The target is a transposase/invertase of the TIGR01784 family, from Bacillaceae.

Target sequence: MMEKIDNLPEGEKEVVLQLPNSYFEKGKQKGIEEGMERGIEKGKQEGIKKRNQEVALKLIAKGIPISEIAEITELSQEEIKKLAVD

Starting minibinder sequence: PPALQRRLAALRKEFDDIVEEAAKKAKDGDKGAIRVLEVADIMAQIVDIFDNPESIETAIRVLRRAQ

The predicted pose of the binder on its target:
């Protein structure tokens, strides 16, 4: 319980309430927001890659040459060969 | 730019024409045409495939070889 804060002058109450938690929480909140934006974009890029890997597997099953699969999916031939083994 | 849009439209039409011809042959049980339809459907799942001339050209090449 923060009973002792009530004994401070009003201006000092505002400073005390803000300094320990306000600066720390503002920095923490900004870091969370920026991390979330990067995570969403990274998730979209990873999802596109996973989709292209699924497409590559289907094209392999249809007998399409690996060189052509690499061109259209933008995966490396090494990545595609690895998918075919798995 | 208008030149890029005209090129995209021409390539998209070429892709569509190949698929349309394959659809006609597939009605008669042509297995090569059925394969073309299956491969086209798979490639269409790639994000933005029809927004880049080089990607469409590669897709057309793949379909012509699948016949």

The structures we discuss are computational predictions, and every outcome is calculated from the modelled interface rather than measured.

Our first variant makes the change Glu38Trp in the starting design, which is our parent, the best design so far. In the binder's second helix, Glu38 forms a salt bridge with the target's Lys62. With tryptophan here, we likely have a far poorer binder than the parent. No reliable bound arrangement emerges, so we can only infer that the bulky ring fits badly and cannot replace the polar link to the lysine.

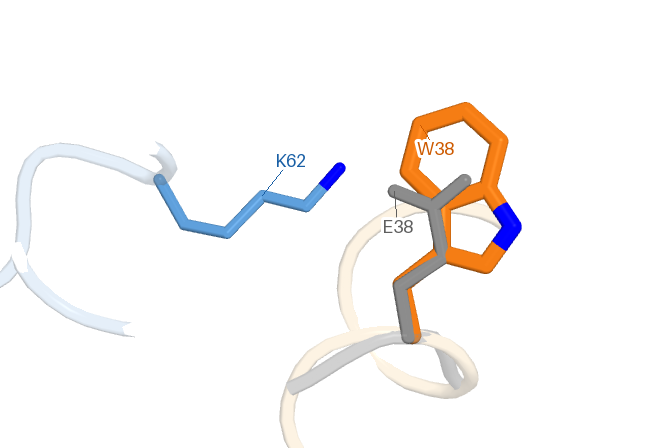
Glu38Trp beside target Lys62, with the old side chain in gray, the new one in orange and the target in blue. Throughout, dashed lines are the polar contacts of just the one model drawn; the discussion ignores those that don't recur across predictions.

Along the same helix, Gln45Ile replaces a glutamine that hydrogen-bonds to the target's Lys58. Relative to the parent, predicted binding deteriorates sharply. Again the binder cannot be placed with confidence. Isoleucine branches right next to the backbone, and that shape may be awkward at this position.

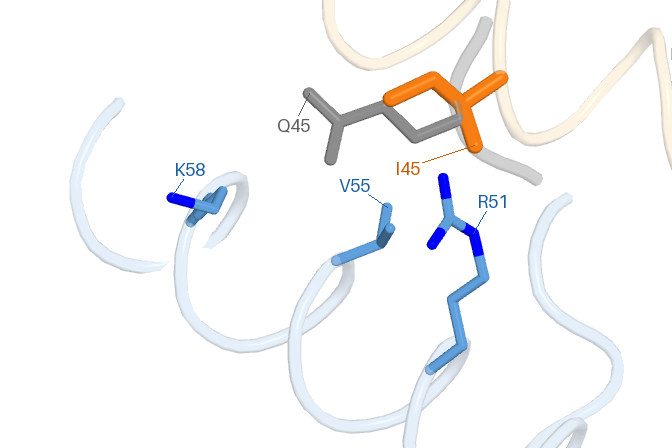
Gln45Ile with target residues Arg51, Val55 and Lys58.

Now take Arg35Tyr, also in the second helix, where the arginine hydrogen-bonds to the backbone of target Lys62. This variant's predicted affinity increases relative to the parent. Tyrosine keeps the hydrogen bond and also packs against Lys62. Much of a lysine is hydrocarbon, so a ring tipped with a hydroxyl plausibly offers both a nonpolar surface and a polar link. We carry Tyr35 forward in the new parent.

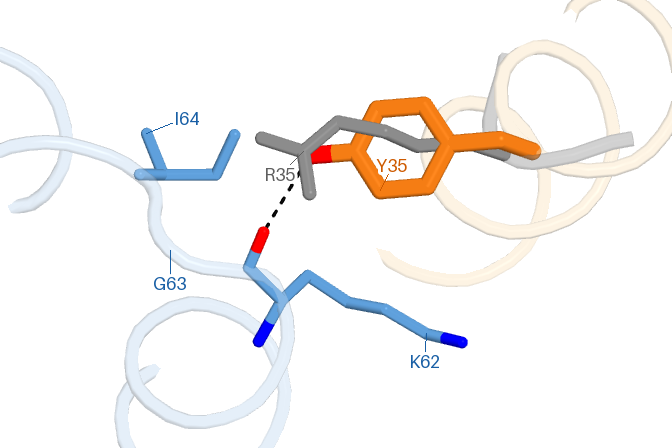
Arg35Tyr beside the target's Lys62, Gly63 and Ile64.

One turn along, Val39Ile enlarges a side chain that rests against the same target lysine. The computed effect on binding is about neutral. Isoleucine still touches Lys62, and its extra carbon finds no new partner, so the parent keeps valine.

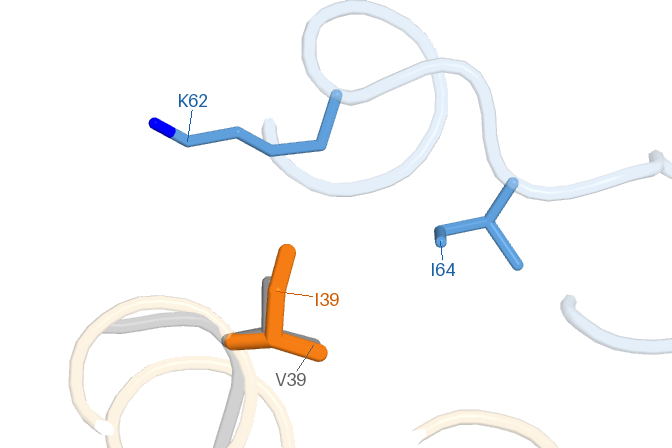
Val39Ile near target Lys62 and Ile64, with the old binder laid onto the new pose.

In the binder's third helix, Val62Arg replaces a valine that packs against the target's Ile64 and Glu68. Predicted affinity after this change stands far below that of the parent. You might expect arginine to pair with the glutamate, but no dependable complex is modelled. Probably this spot is too confined for a long, charged side chain.

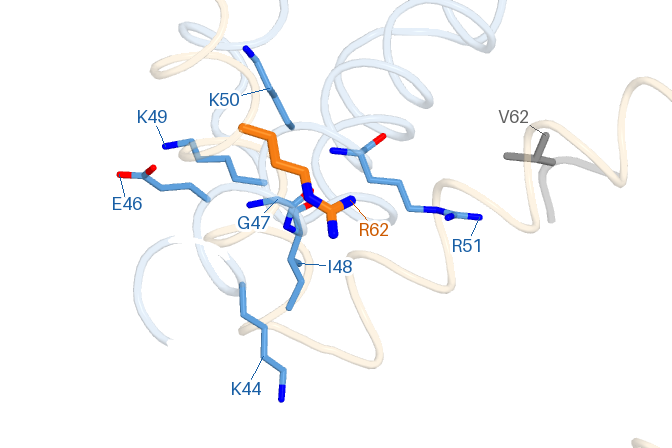
Val62Arg laid onto the earlier design's pose, with target Lys44 and the stretch from Glu46 to Arg51.

Glu54Lys reverses a charge in the third helix, at a residue with no steady target contact. This change increases the binder's predicted affinity. The lysine lies against target Glu71, while binder Ile49 loosens its contact with target Ile72. No salt bridge appears, but putting a positive charge in place of a negative one near a glutamate probably helps. Lys54 joins Tyr35 in the parent.

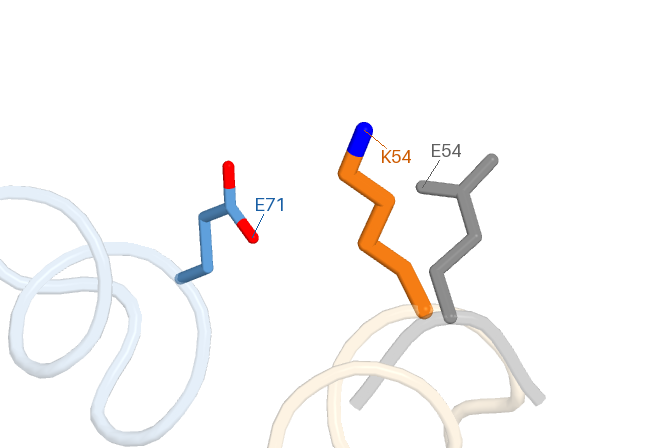
Glu54Lys beside the target's Glu71.

Ile49Thr takes us to the loop between these two helices, where the isoleucine now only grazes target Ile72. The variant is likely on par with the parent. Threonine just brushes target Arg51. Among the shifts around it, binder Ile42, Gln45 and Phe50 gain packing with target Val55, Arg51 and Thr73 respectively, while Gln45 loses its hydrogen bond to target Lys58. Gains and losses may cancel, and we keep isoleucine.

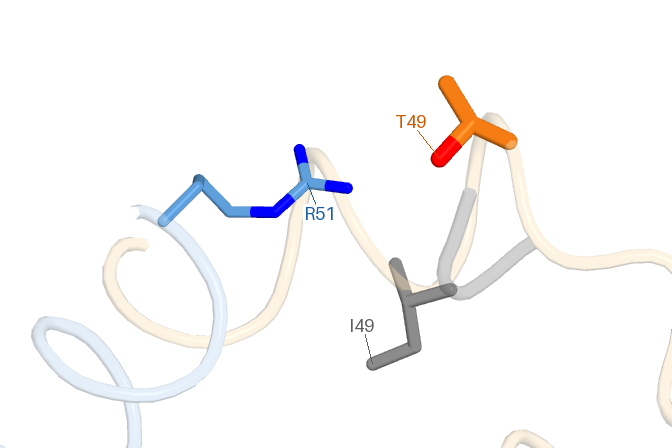
Ile49Thr near target Arg51, with the old binder superimposed on the new pose.

With Glu38Gln, we remove the charge from the binder's side of the salt bridge to target Lys62. Relative to the parent, predicted binding is essentially unchanged. Glutamine hydrogen-bonds to that lysine, which suggests that a polar partner of this size is enough, charged or not. Tryptophan has a very different size and character. Glu38 stays.

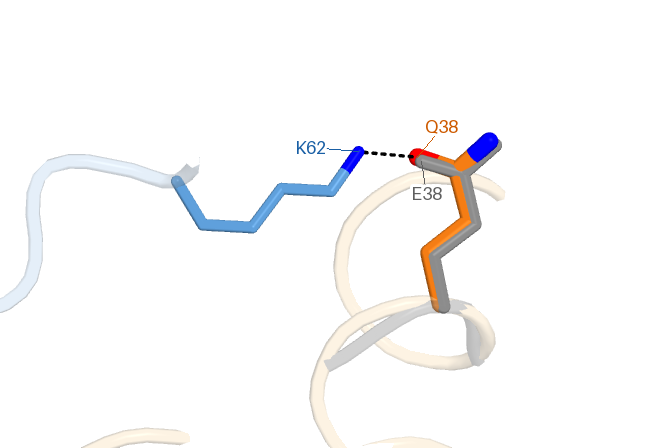
Glu38Gln with the target's Lys62.

Ile42Thr alters a second-helix residue that nestles against three target side chains, Lys58, Leu59 and Lys62. Modelled affinity decreases relative to the parent. Threonine reaches only Lys58 and Leu59, and the binder's Tyr35 and Val39 also lose their packing against Lys62. A smaller, more polar residue seems to leave this patch underfilled.

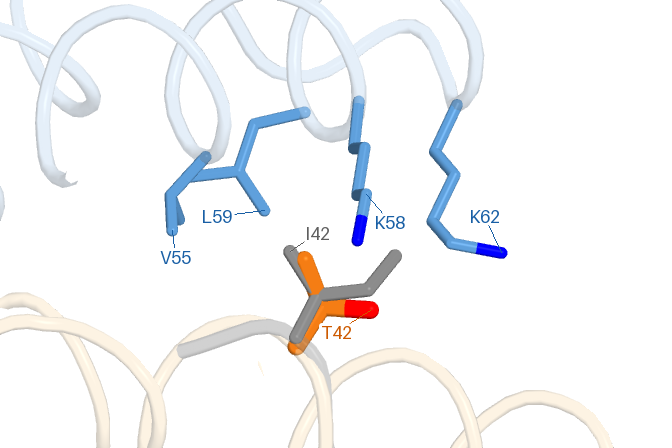
Ile42Thr among target Val55, Lys58, Leu59 and Lys62.

Next is Gln45Met. In the current parent, Gln45 has a hydrogen bond to target Lys58 and a backbone hydrogen bond to target Arg51. The predicted effect on binding is roughly neutral. Methionine retains the backbone bond and lies along both target residues. Its flexible, unbranched chain may trade a polar contact for packing in a way that isoleucine cannot. The parent keeps glutamine.

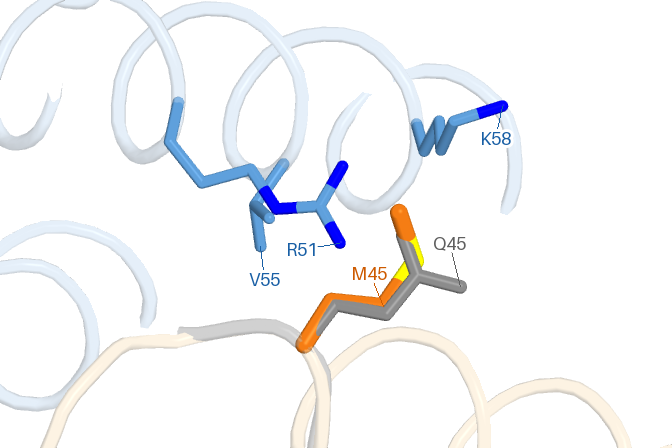
Gln45Met alongside target Arg51, Val55 and Lys58.

Ile42Trp puts the largest side chain where isoleucine meets the target's Lys58, Leu59 and Lys62. Expected affinity stands below that of the parent. Tryptophan touches both lysines but misses Leu59. The binder also loses the hydrogen bonds from Tyr35 to the Lys62 backbone and from Gln45 to Lys58, along with Val39's packing. The bulk probably pushes these neighbors off their partners.

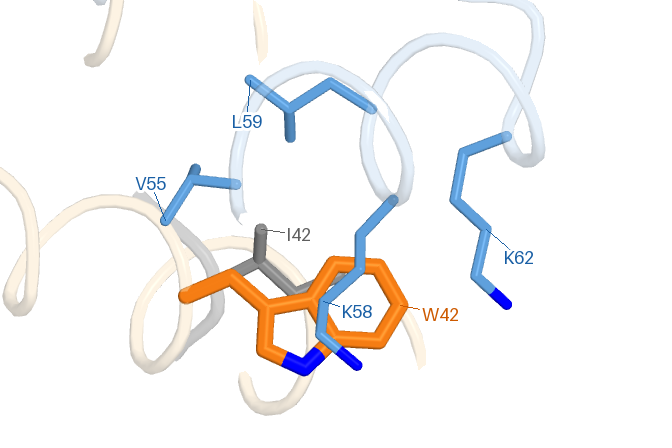
Ile42Trp with target Val55, Lys58, Leu59 and Lys62.

Back in the third helix, Ala59Gly removes a methyl group from a residue that scarcely reaches target Ile72. The change does not appreciably alter predicted affinity. Glycine's contact is equally marginal, while binder Val39 picks up target Ile64 and binder Met43 lets go of target Leu59. The methyl apparently contributes little, and the parent stays as it is.

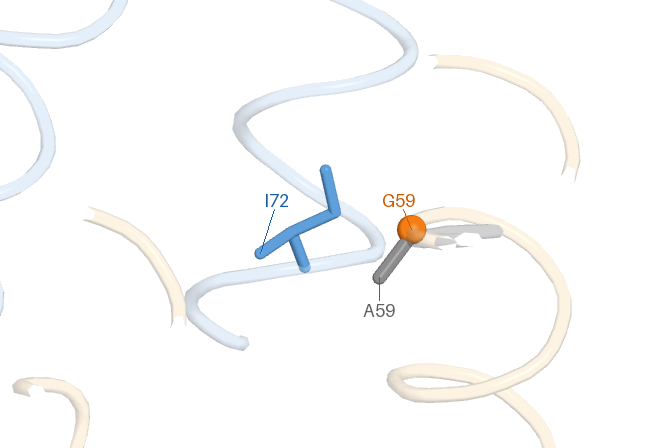
Ala59Gly near the target's Ile72.

Gln45Trp brings an aromatic ring to the position that hydrogen-bonds with target Arg51 and Lys58. This binder is likely about as good as the parent. Both bonds disappear, and tryptophan instead packs against target Ile48 and Arg51. Binder Ile42 also gains target Val55, and binder Phe50 gains target Glu74. New packing may offset the lost bonds, so size alone is unlikely to explain the result with isoleucine here. We retain Gln45.

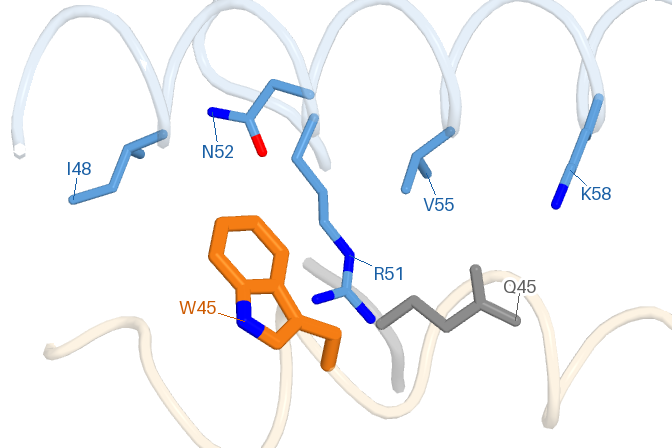
Gln45Trp among target Ile48, Arg51, Asn52, Val55 and Lys58.

Consider Ile42Phe, which offers a single ring to isoleucine's target partners, Lys58, Leu59 and Lys62. Relative to the parent, computed binding deteriorates greatly. Phenylalanine touches all three, but the binder shifts on the target. Its loop gains contacts with target Arg51, Asn52 and Val55, while Tyr35 and Glu38 lose their hold on Lys62. It seems that accommodating the rigid ring costs more than the loop gains.

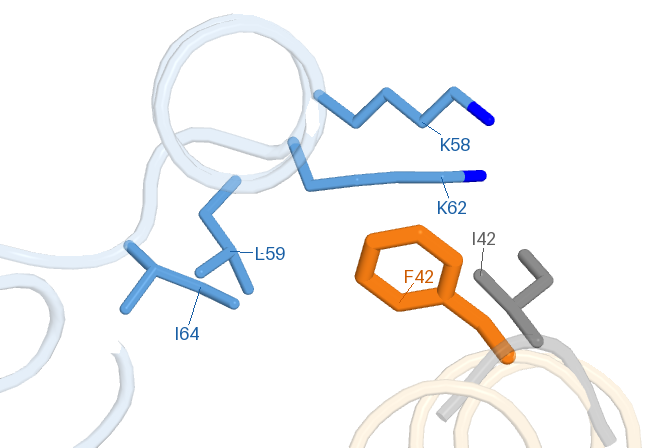
Ile42Phe with target Lys58, Leu59, Lys62 and Ile64, the old binder laid onto the new pose.

Ile49Tyr returns us to the loop residue that skims target Ile72. The variant's predicted affinity roughly matches the parent's. Tyrosine packs against target Arg51, binder Ile42 gains target Val55, and binder Val47 loses target Ile48. With threonine and tyrosine both tolerated, this position looks peripheral, and Ile49 remains.

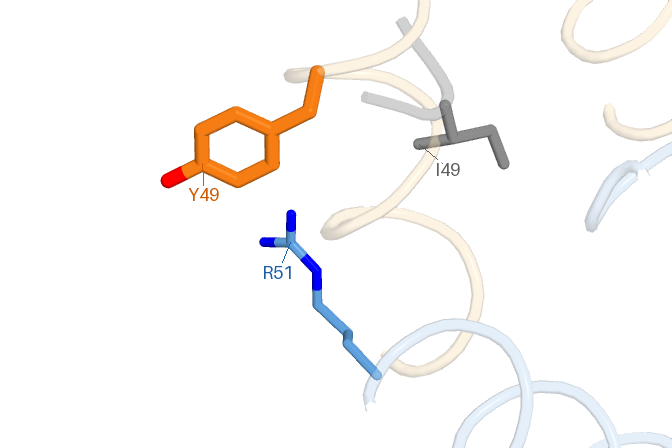
Ile49Tyr beside target Arg51, with the old binder overlaid on the new pose.

Thr58Val swaps a hydroxyl for a methyl in the third helix. The threonine packs against target Glu68, Glu71 and Ile72, and hydrogen-bonds to Glu71. The modelled effect on binding is about neutral. Valine keeps only the packing with Glu71, and the binder's Asn52, Lys54 and Ser55 lose contacts too. The contacts do not explain why this costs so little. We keep threonine.

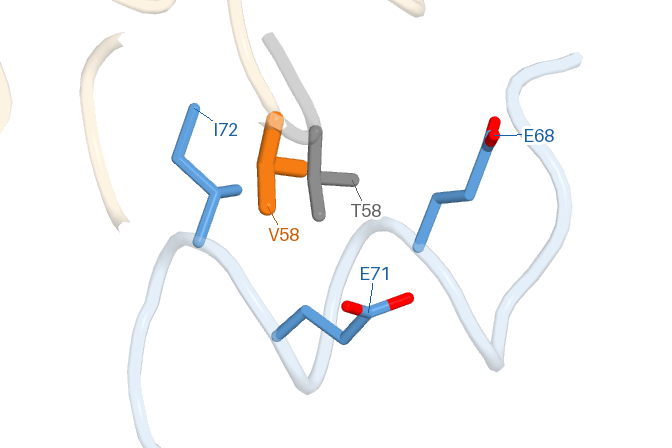
Thr58Val facing target Glu68, Glu71 and Ile72.

Val62Thr makes the opposite swap, at the valine resting on target Ile64 and Glu68. Predicted affinity stands about level with the parent's. Threonine still packs against Ile64 and now hydrogen-bonds to Glu68. Set beside the arginine variant, this suggests that the site accepts some polarity if the side chain stays compact. Valine remains in the parent.

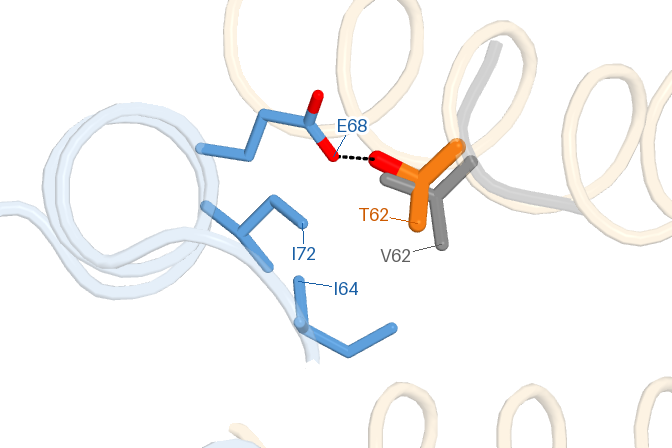
Val62Thr with target Ile64, Glu68 and Ile72.

Ser55Gln lengthens a third-helix side chain that hydrogen-bonds to the backbone of target Glu71. The change increases the binder's predicted affinity. Glutamine bonds instead to the backbone of target Ile72 and packs against Glu74 in the target's adjoining loop. Elsewhere, binder Ile46 trades target Ile72 for Asn52, and binder Gln45 loses its bond to target Lys58. The longer reach plausibly outweighs the losses, and Gln55 enters the parent.

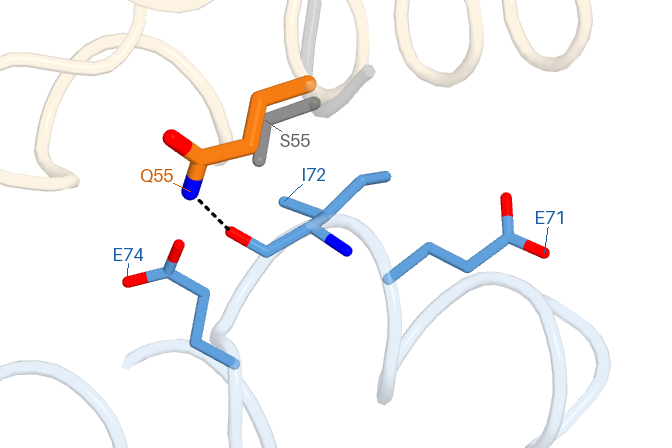
Ser55Gln beside target Glu71, Ile72 and Glu74.

Gln55Asn keeps the amide but takes one carbon from the side chain that contacts target Ile72 and Glu74. This is likely a poorer binder than the parent. Asparagine makes only glancing contact with target Glu71, Ile72 and Glu74, and binder Ile46 loses target Asn52, although binder Gln45 gains contacts. The amide apparently needs glutamine's length to reach its partner, so Gln55 stays.

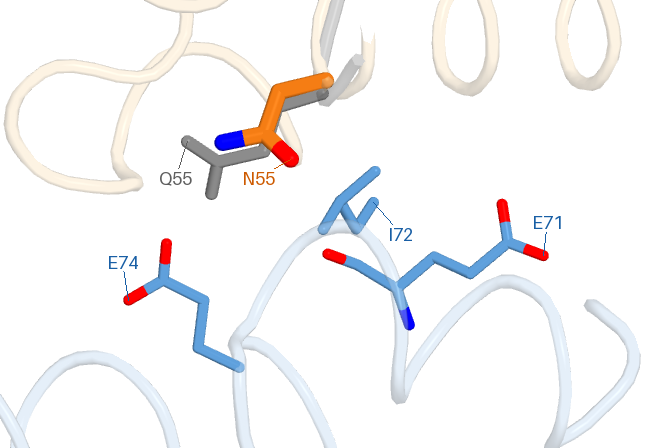
Gln55Asn near target Glu71, Ile72 and Glu74.

The best design overall is Arg35Tyr+Glu54Lys+Ser55Gln. It is predicted to bind far better than the starting design, and its interface is modelled with confidence.

Final sequence: PPALQRRLAALRKEFDDIVEEAAKKAKDGDKGAIYVLEVADIMAQIVDIFDNPKQIETAIRVLRRAQ

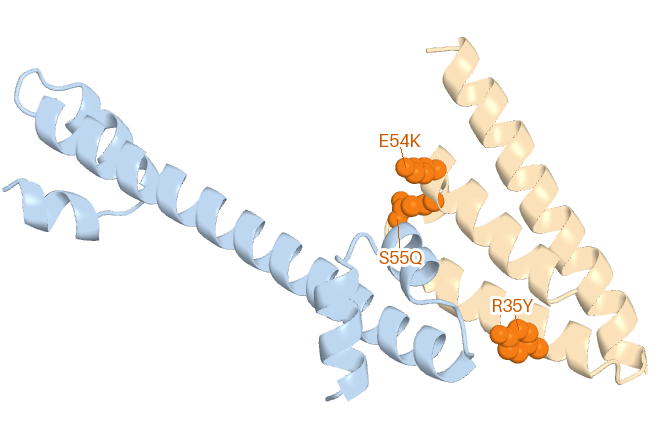
The whole final complex, with the target in pale blue, the binder in pale orange and the side chains of Arg35Tyr+Glu54Lys+Ser55Gln as orange spheres.

So what does this target want? Around its Lys58, Leu59 and Lys62, the predictions favor a closely fitted second helix: isoleucine at binder position 42, tyrosine at 35 for both packing and a hydrogen bond, glutamate or glutamine at 38, and valine or isoleucine at 39. The binder's Met43 and Ile46 extend the nonpolar contact toward target Ile72 and Val55, though no variant tests them.

Along the target's acidic stretch, Glu68, Glu71 and Glu74, the predictions favor lysine over glutamate at binder position 54, the reach of glutamine at 55, and a compact valine or threonine at 62. The binder's Arg61 and Arg65, also untested, supply salt bridges to target Glu71 and Glu68.

There is room for variation at binder positions 49, 58 and 59, and position 45 accepts glutamine, methionine or tryptophan. The predictions argue against isoleucine at 45, tryptophan at 38, arginine at 62, a shorter amide at 55, and either threonine or a large aromatic ring at 42. Above all, they favor side chains that fit their own site while leaving the binder's hold on target Lys62 intact.